User: The target is a PsbP C-terminal domain-containing protein from unclassified Deltaproteobacteria.

Target sequence: MLAVVLSLVFTSTQLIAQNDGQPVVNDLLGVTVSPPEGWELVKLPGNDKSIASYRHAESGSQLEVIGTKLINSDMTQVFFDTFHQSLLGADFVEYSAATDTKIGAIDGKQTEYSFEHTGLKLRVVVFSFTKDDSAFLVIGYFEDAKRDTYYESLKSLVDQLKFS

Starting binder: KKKKKKKKKKKKKKKAINKKEYKELLERMGENAKKIFKKYKKRIQKALSEGDRIAALLIFRELMQALFDVMKEFFDAIFAA

Predicted complex (target, then binder):
Amino acid sequence: MLAVVLSLVFTSTQLIAQNDGQPVVNDLLGVTVSPPEGWELVKLPGNDKSIASYRHAESGSQLEVIGTKLINSDMTQVFFDTFHQSLLGADFVEYSAATDTKIGAIDGKQTEYSFEHTGLKLRVVVFSFTKDDSAFLVIGYFEDAKRDTYYESLKSLVDQLKFS
Amino acid sequence: KKKKKKKKKKKKKKKAINKKEYKELLERMGENAKKIFKKYKKRIQKALSEGDRIAALLIFRELMQALFDVMKEFFDAIFAA
Repeated sequence: MLAVVLSLVFTSTQLIAQNDGQPVVNDLLGVTVSPPEGWELVKLPGNDKSIASYRHAESGSQLEVIGTKLINSDMTQVFFDTFHQSLLGADFVEYSAATDTKIGAIDGKQTEYSFEHTGLKLRVVVFSFTKDDSAFLVIGYFEDAKRDTYYESLKSLVDQLKFS
Repeated sequence: KKKKKKKKKKKKKKKAINKKEYKELLERMGENAKKIFKKYKKRIQKALSEGDRIAALLIFRELMQALFDVMKEFFDAIFAA
């Protein structure tokens, strides 16, 4: 009885400690997402539409991969322009100019937004790109002061995406 | 020539939206985005006023997913038009 209870406690602790390393495969969008080192795979309660989402427990920073098939791949730039204009139209997001970037061999853009209230500032970093007929966003959510600390984890997530 | 003919036939089947229809759809999408921002902006501001930066980040993520959904609806409408 006592040995069984102790085994269950140790097993539960070991399972939490061993929750790392497994890629997330999305066959519909043909993408495999590798976890960045030190981040925990999570699921947002309710309507979570992320392909994969990760949290850094100490900072509360988050990374996520989302995507959708486009009905018309010629509309790729319109799709991203629309997303950008939606964020700018709300008055509480500060935009920075999009910069050209590479996701492996894929051309894409990096854009940043911020929101401030009561002296507290949040930062969102967005990578946007198209692969075949799908549009992807890879997003990091940070406190502004911690953006530079955790940006490399976001970049690692982006750089390790695999497409099939 | 066969490849170009196939491409033109496929483009012929797709309905091209005119600039007026596109602008009207974009404006409607913008109004939907304003409603989403109004809902989530208040929640983010409340969390920040309480010093709960982690909750604010979670709510910000929810906002981005909601905007992504509105964009998908907009693009579905463009294809249907």

Expert: All structures and binding outcomes here come from computation, not from measurement.

User: Binder I54 rests against target G60. I to T at position 54: keep or toss?

Expert: Toss; predicted binding worsens. T54 finds no lasting partner and the binder shifts. The smaller, polar side chain probably covers G60 less well.

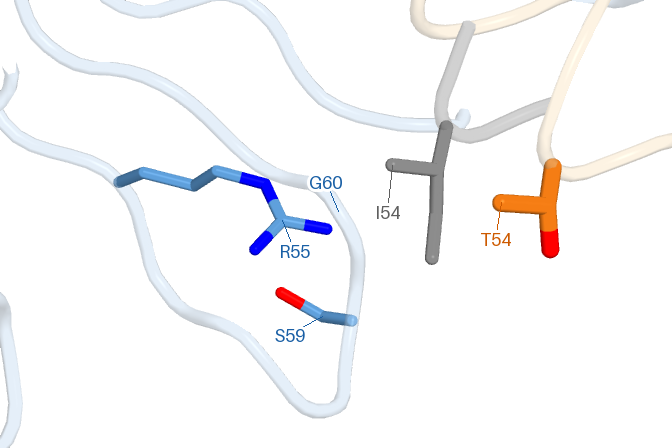
I to T at position 54 near target S59 and G60, with the old side chain gray, the new one orange and target residues blue. In every panel, a dashed line is a polar contact in that particular model; the text follows the consensus of the predictions, so the two can differ.

User: Binder F68 sits among target I66, G67, T68, F79 and L137. Is F to Y at position 68 harmful or helpful?

Expert: Very harmful, the predictions say. Y68 keeps I66, F79 and L137 but loses G67 and T68. This largely hydrophobic pocket likely accommodates a hydroxyl poorly.

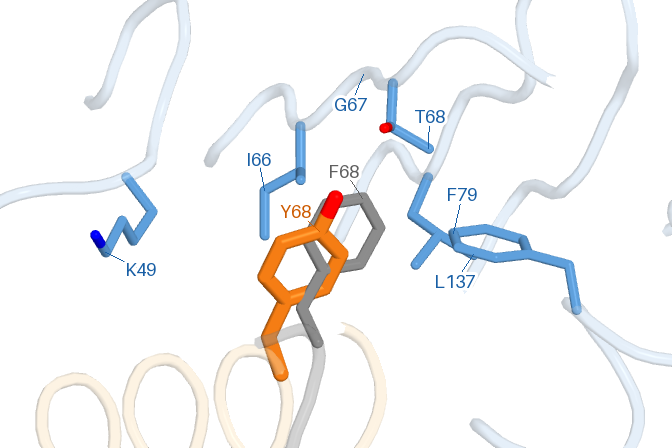
F to Y at position 68, with target I66, G67, T68, F79 and L137.

User: Binder Q45 lies against target F115 and H117. Does Q to T at position 45 give a stronger or weaker binder than the current lead?

Expert: A weaker one, as modelled. T45 hydrogen-bonds to H117 but leaves F115, and the pose moves. Threonine may be too short to reach both.

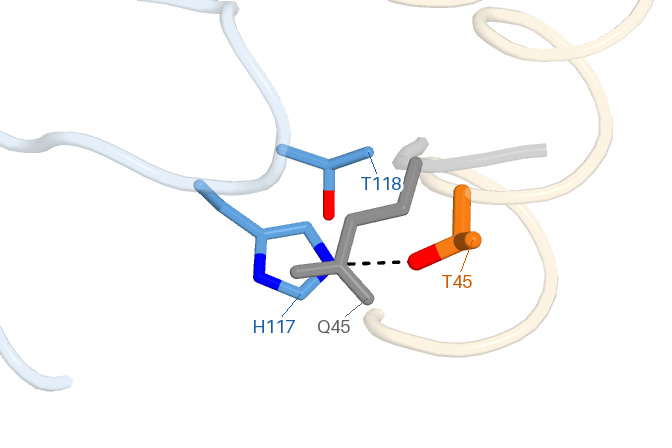
Q to T at position 45 near target H117 and T118, with the old binder overlaid on the new pose.

User: Binder R61 forms salt bridges with target D48 and E64 amid several hydrogen bonds, and binder F79 touches target I71. R to Y at position 61 with F to Y at position 79: keep or toss?

Expert: Either; predicted binding is about the same, so the current lead stays. In a shifted pose, Y61 hydrogen-bonds to the target's G60 backbone and meets Q62 and Y141, while Y79 adds target M75. These contacts may offset the lost salt bridges.

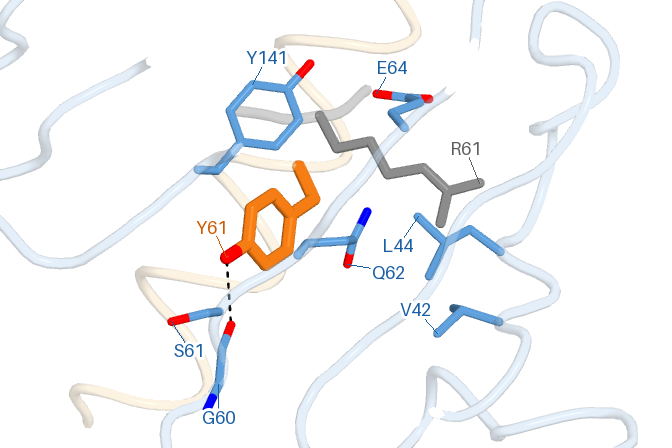
R to Y at position 61, with target G60, Q62, E64 and Y141.

User: Binder S49 hydrogen-bonds to target H117, and binder Q65 to target D48, S50 and E64. Are S to N at position 49 and Q to E at position 65 together harmful or helpful?

Expert: Harmful, by prediction. The binder shifts, and N49 only grazes target T118. E65 hydrogen-bonds to target N47 but brings negative charge near E64. Repulsion is plausible, though either swap could be responsible.

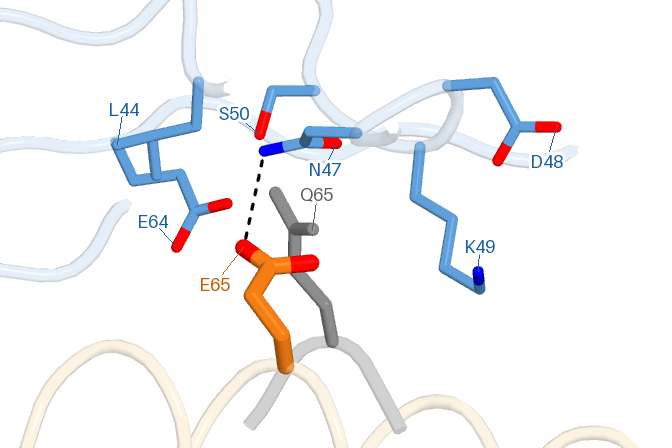
Q to E at position 65, with target N47, D48, S50 and E64.

User: Binder K34 has no stable target contact. With K to N at position 34, is binding stronger or weaker?

Expert: Weaker, as computed. N34 gains a hydrogen bond to the target's G89 backbone and the pose changes, but the contacts don't explain the loss.

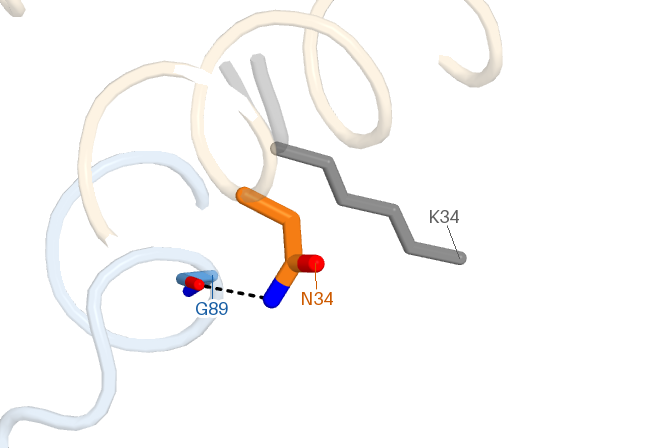
K to N at position 34, beside target G89.

User: Binder A33 just brushes target S86. A to G at position 33: keep or toss?

Expert: Keep; predicted binding improves, making this the current lead. G33 lightly touches S86, G89 and A90. Elsewhere, binder Y22 gains a hydrogen bond to target D81, and binder L25 reaches target T82. Removing the methyl may let the helix settle closer.

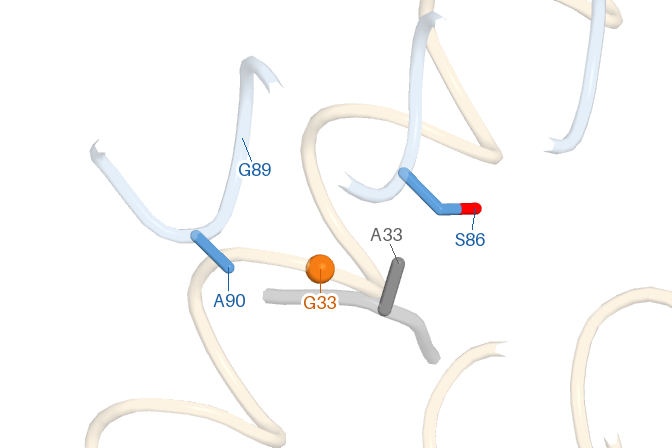
A to G at position 33, with target S86, G89 and A90.

User: Binder G30 grazes target Q85 and G89. Is G to E at position 30 harmful or helpful?

Expert: Strongly harmful in the prediction. E30 holds no steady contact, and binder Y22 loses target V78 and D81. A long, charged side chain probably doesn't fit where the helices come this close.

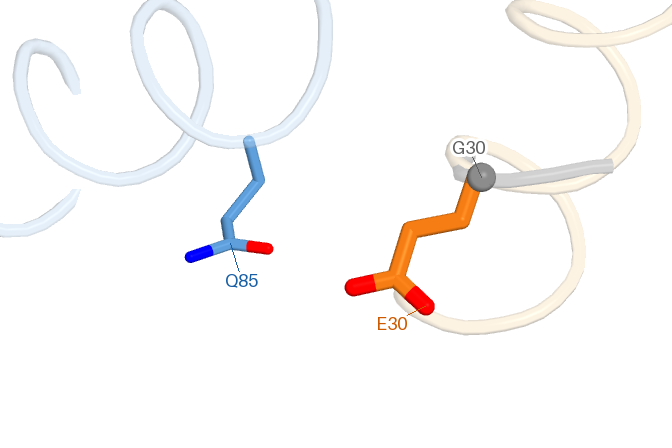
G to E at position 30 near target Q85, with the old binder overlaid on the new pose.

User: Binder L48 touches target H117 and L120, and binder Q65 now hydrogen-bonds to target D48 and E64. With L to A at position 48 and Q to H at position 65, is the variant stronger or weaker?

Expert: Stronger, as modelled, and both swaps join the current lead. A48 nestles against target T118 and L120. H65 hydrogen-bonds to target N47 and E64 and lies against K49. Histidine may suit E64 by donating a hydrogen bond without adding negative charge, but neither swap can be credited alone.

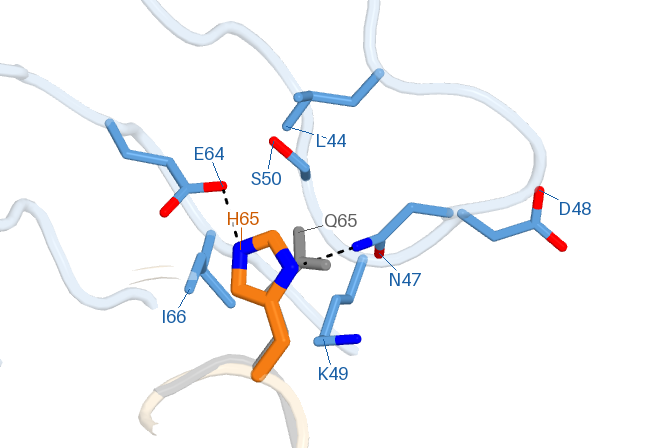
Q to H at position 65, with target N47, D48, K49 and E64.

User: Binder K72 lies along target T68 and F79. K to L at position 72: keep or toss?

Expert: Toss; binding is expected to worsen. L72 keeps F79 but trades T68 for K49, and nearby binder residues lose target I71 and N72. Lysine's reach and polar tip may suit this edge better.

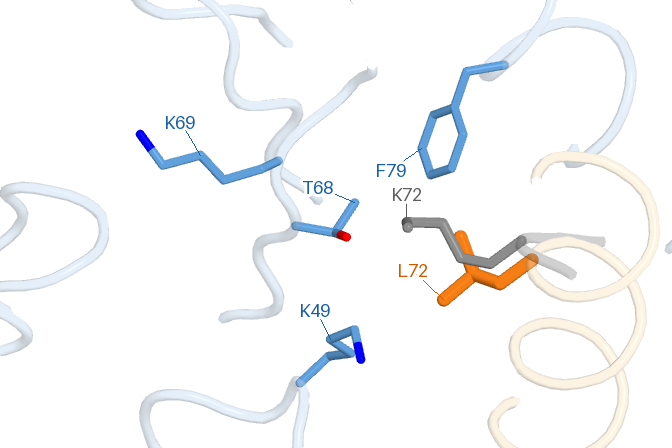
K to L at position 72, with target K49, T68, K69 and F79.

User: Binder I54 now only skims target S59 and G60, and binder D76 touches target I71. Are I to P at position 54 and D to E at position 76 harmful or helpful?

Expert: The pair is predicted to be harmful. P54 sits against G60, E76 scarcely reaches I71, and binder K72 loses target T68 and F79. Proline could disturb the helix, but the two effects can't be separated.

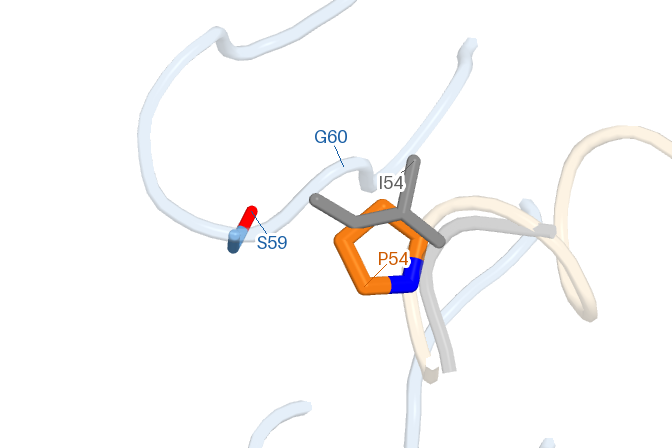
I to P at position 54, beside target S59 and G60.

User: Binder L67 contacts target S86, L87 and A90, and F68 fills its pocket by target I66, F79, F83 and L137. Do L to R at position 67 and F to T at position 68 make a stronger or weaker binder?

Expert: A far weaker one, computationally, with no reliable placement on the target and so no contacts to interpret. Adding charge and removing a ring together likely dismantle the hydrophobic core of the interface.

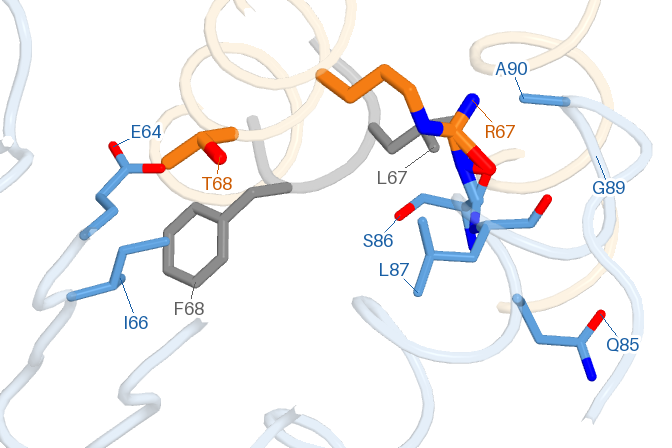
L to R at position 67 and F to T at position 68, with target I66, S86, L87 and A90.

User: L67 has those same partners, and binder F75 touches target L70, M75 and F79. L to D at position 67 with F to I at position 75: keep or toss?

Expert: Toss; predicted binding falls sharply. The binder moves, leaving D67 without a steady partner and I75 at target F115, a different patch. Charge at position 67 is again a suspect, though it is never tested alone.

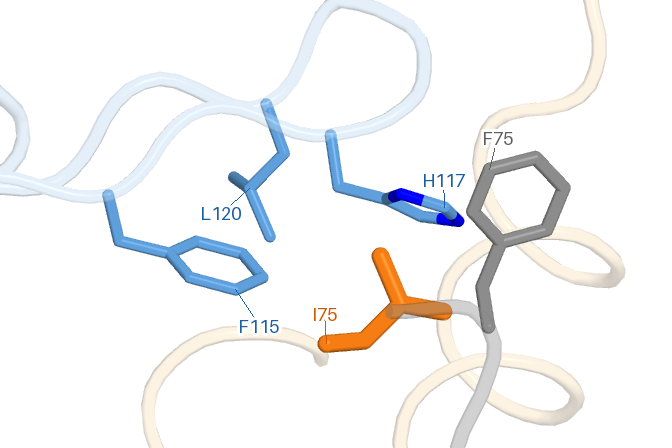
F to I at position 75 near target F115, H117 and L120, with the old binder overlaid on the new pose.

User: Binder L26 lies on target D81, T82 and Q85, while R61 hydrogen-bonds to target S53 and Q62 and touches L44, E64 and Y141. Are L to N at position 26 and R to Q at position 61 harmful or helpful?

Expert: Neither; the prediction is roughly neutral, and the current lead stands. N26 retains only Q85. Q61 hydrogen-bonds to S53 and E64 and still meets Q62 and Y141. As with tyrosine, this suggests position 61 can manage without a charge.

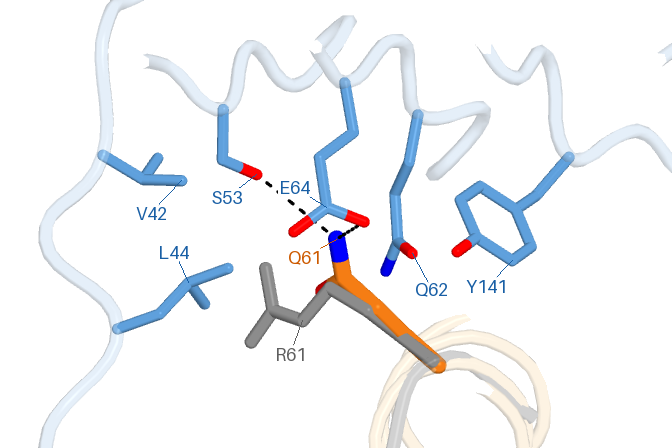
R to Q at position 61, with target S53, Q62, E64 and Y141.

User: Binder F60 contacts target F92, F115 and L122, and F75 still touches target L70, M75 and F79. With F to V at position 60 and F to L at position 75, is the variant stronger or weaker?

Expert: Stronger, by prediction, so both swaps enter the current lead. V60 keeps those partners and adds target Y141, while L75 exchanges L70 for V78. Smaller hydrophobic side chains may let the helix seat more snugly, though each swap's share is unknown.

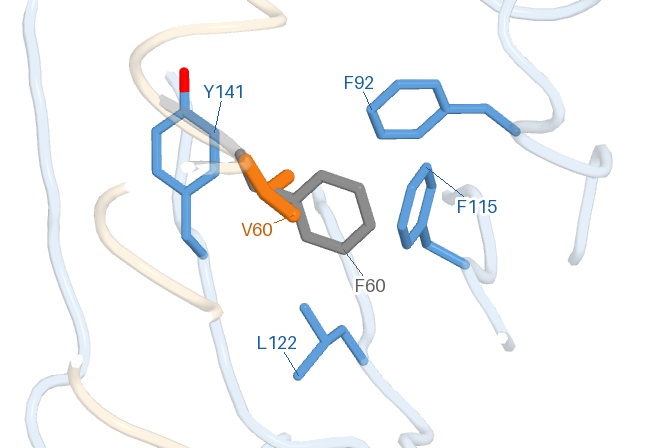
F to V at position 60, with target F92, F115, L122 and Y141.

User: Which design is best overall?

Expert: That variant, which is predicted to bind far better than the start. It carries G33, A48, V60, H65 and L75.

Final binder: KKKKKKKKKKKKKKKAINKKEYKELLERMGENGKKIFKKYKKRIQKAASEGDRIAALLIVRELMHALFDVMKEFLDAIFAA

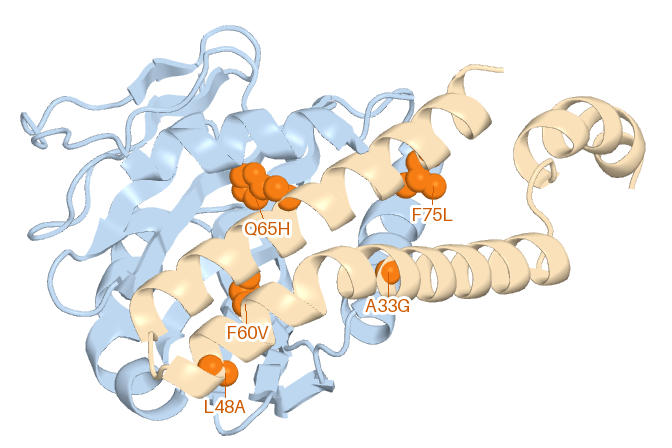
The final complex, with the target pale blue, the binder pale orange and side chains that differ from the start as orange spheres.

User: What does this target want from a binder?

Expert: The predictions favor a hydrophobic face on the binder's third helix. L57, V60, L63, M64, L67, F68, M71 and L75 cover a target surface that includes F79, F83, L87, F92, F115, L122 and Y141. Position 68 does best as phenylalanine, while smaller aliphatic residues at 60 and 75 work well together.

On the binder's second helix, they favor glycine at 30 and 33, close to the target's helix, and accept alanine at 48. Around the edges, they favor keeping K34, Q45, I54 and K72, with hydrogen-bond donors at 61 and 65 facing target E64.

They argue against a hydroxyl at 68, glutamate at 30 and, on the evidence of paired swaps only, charge at 67 or an acid at 65.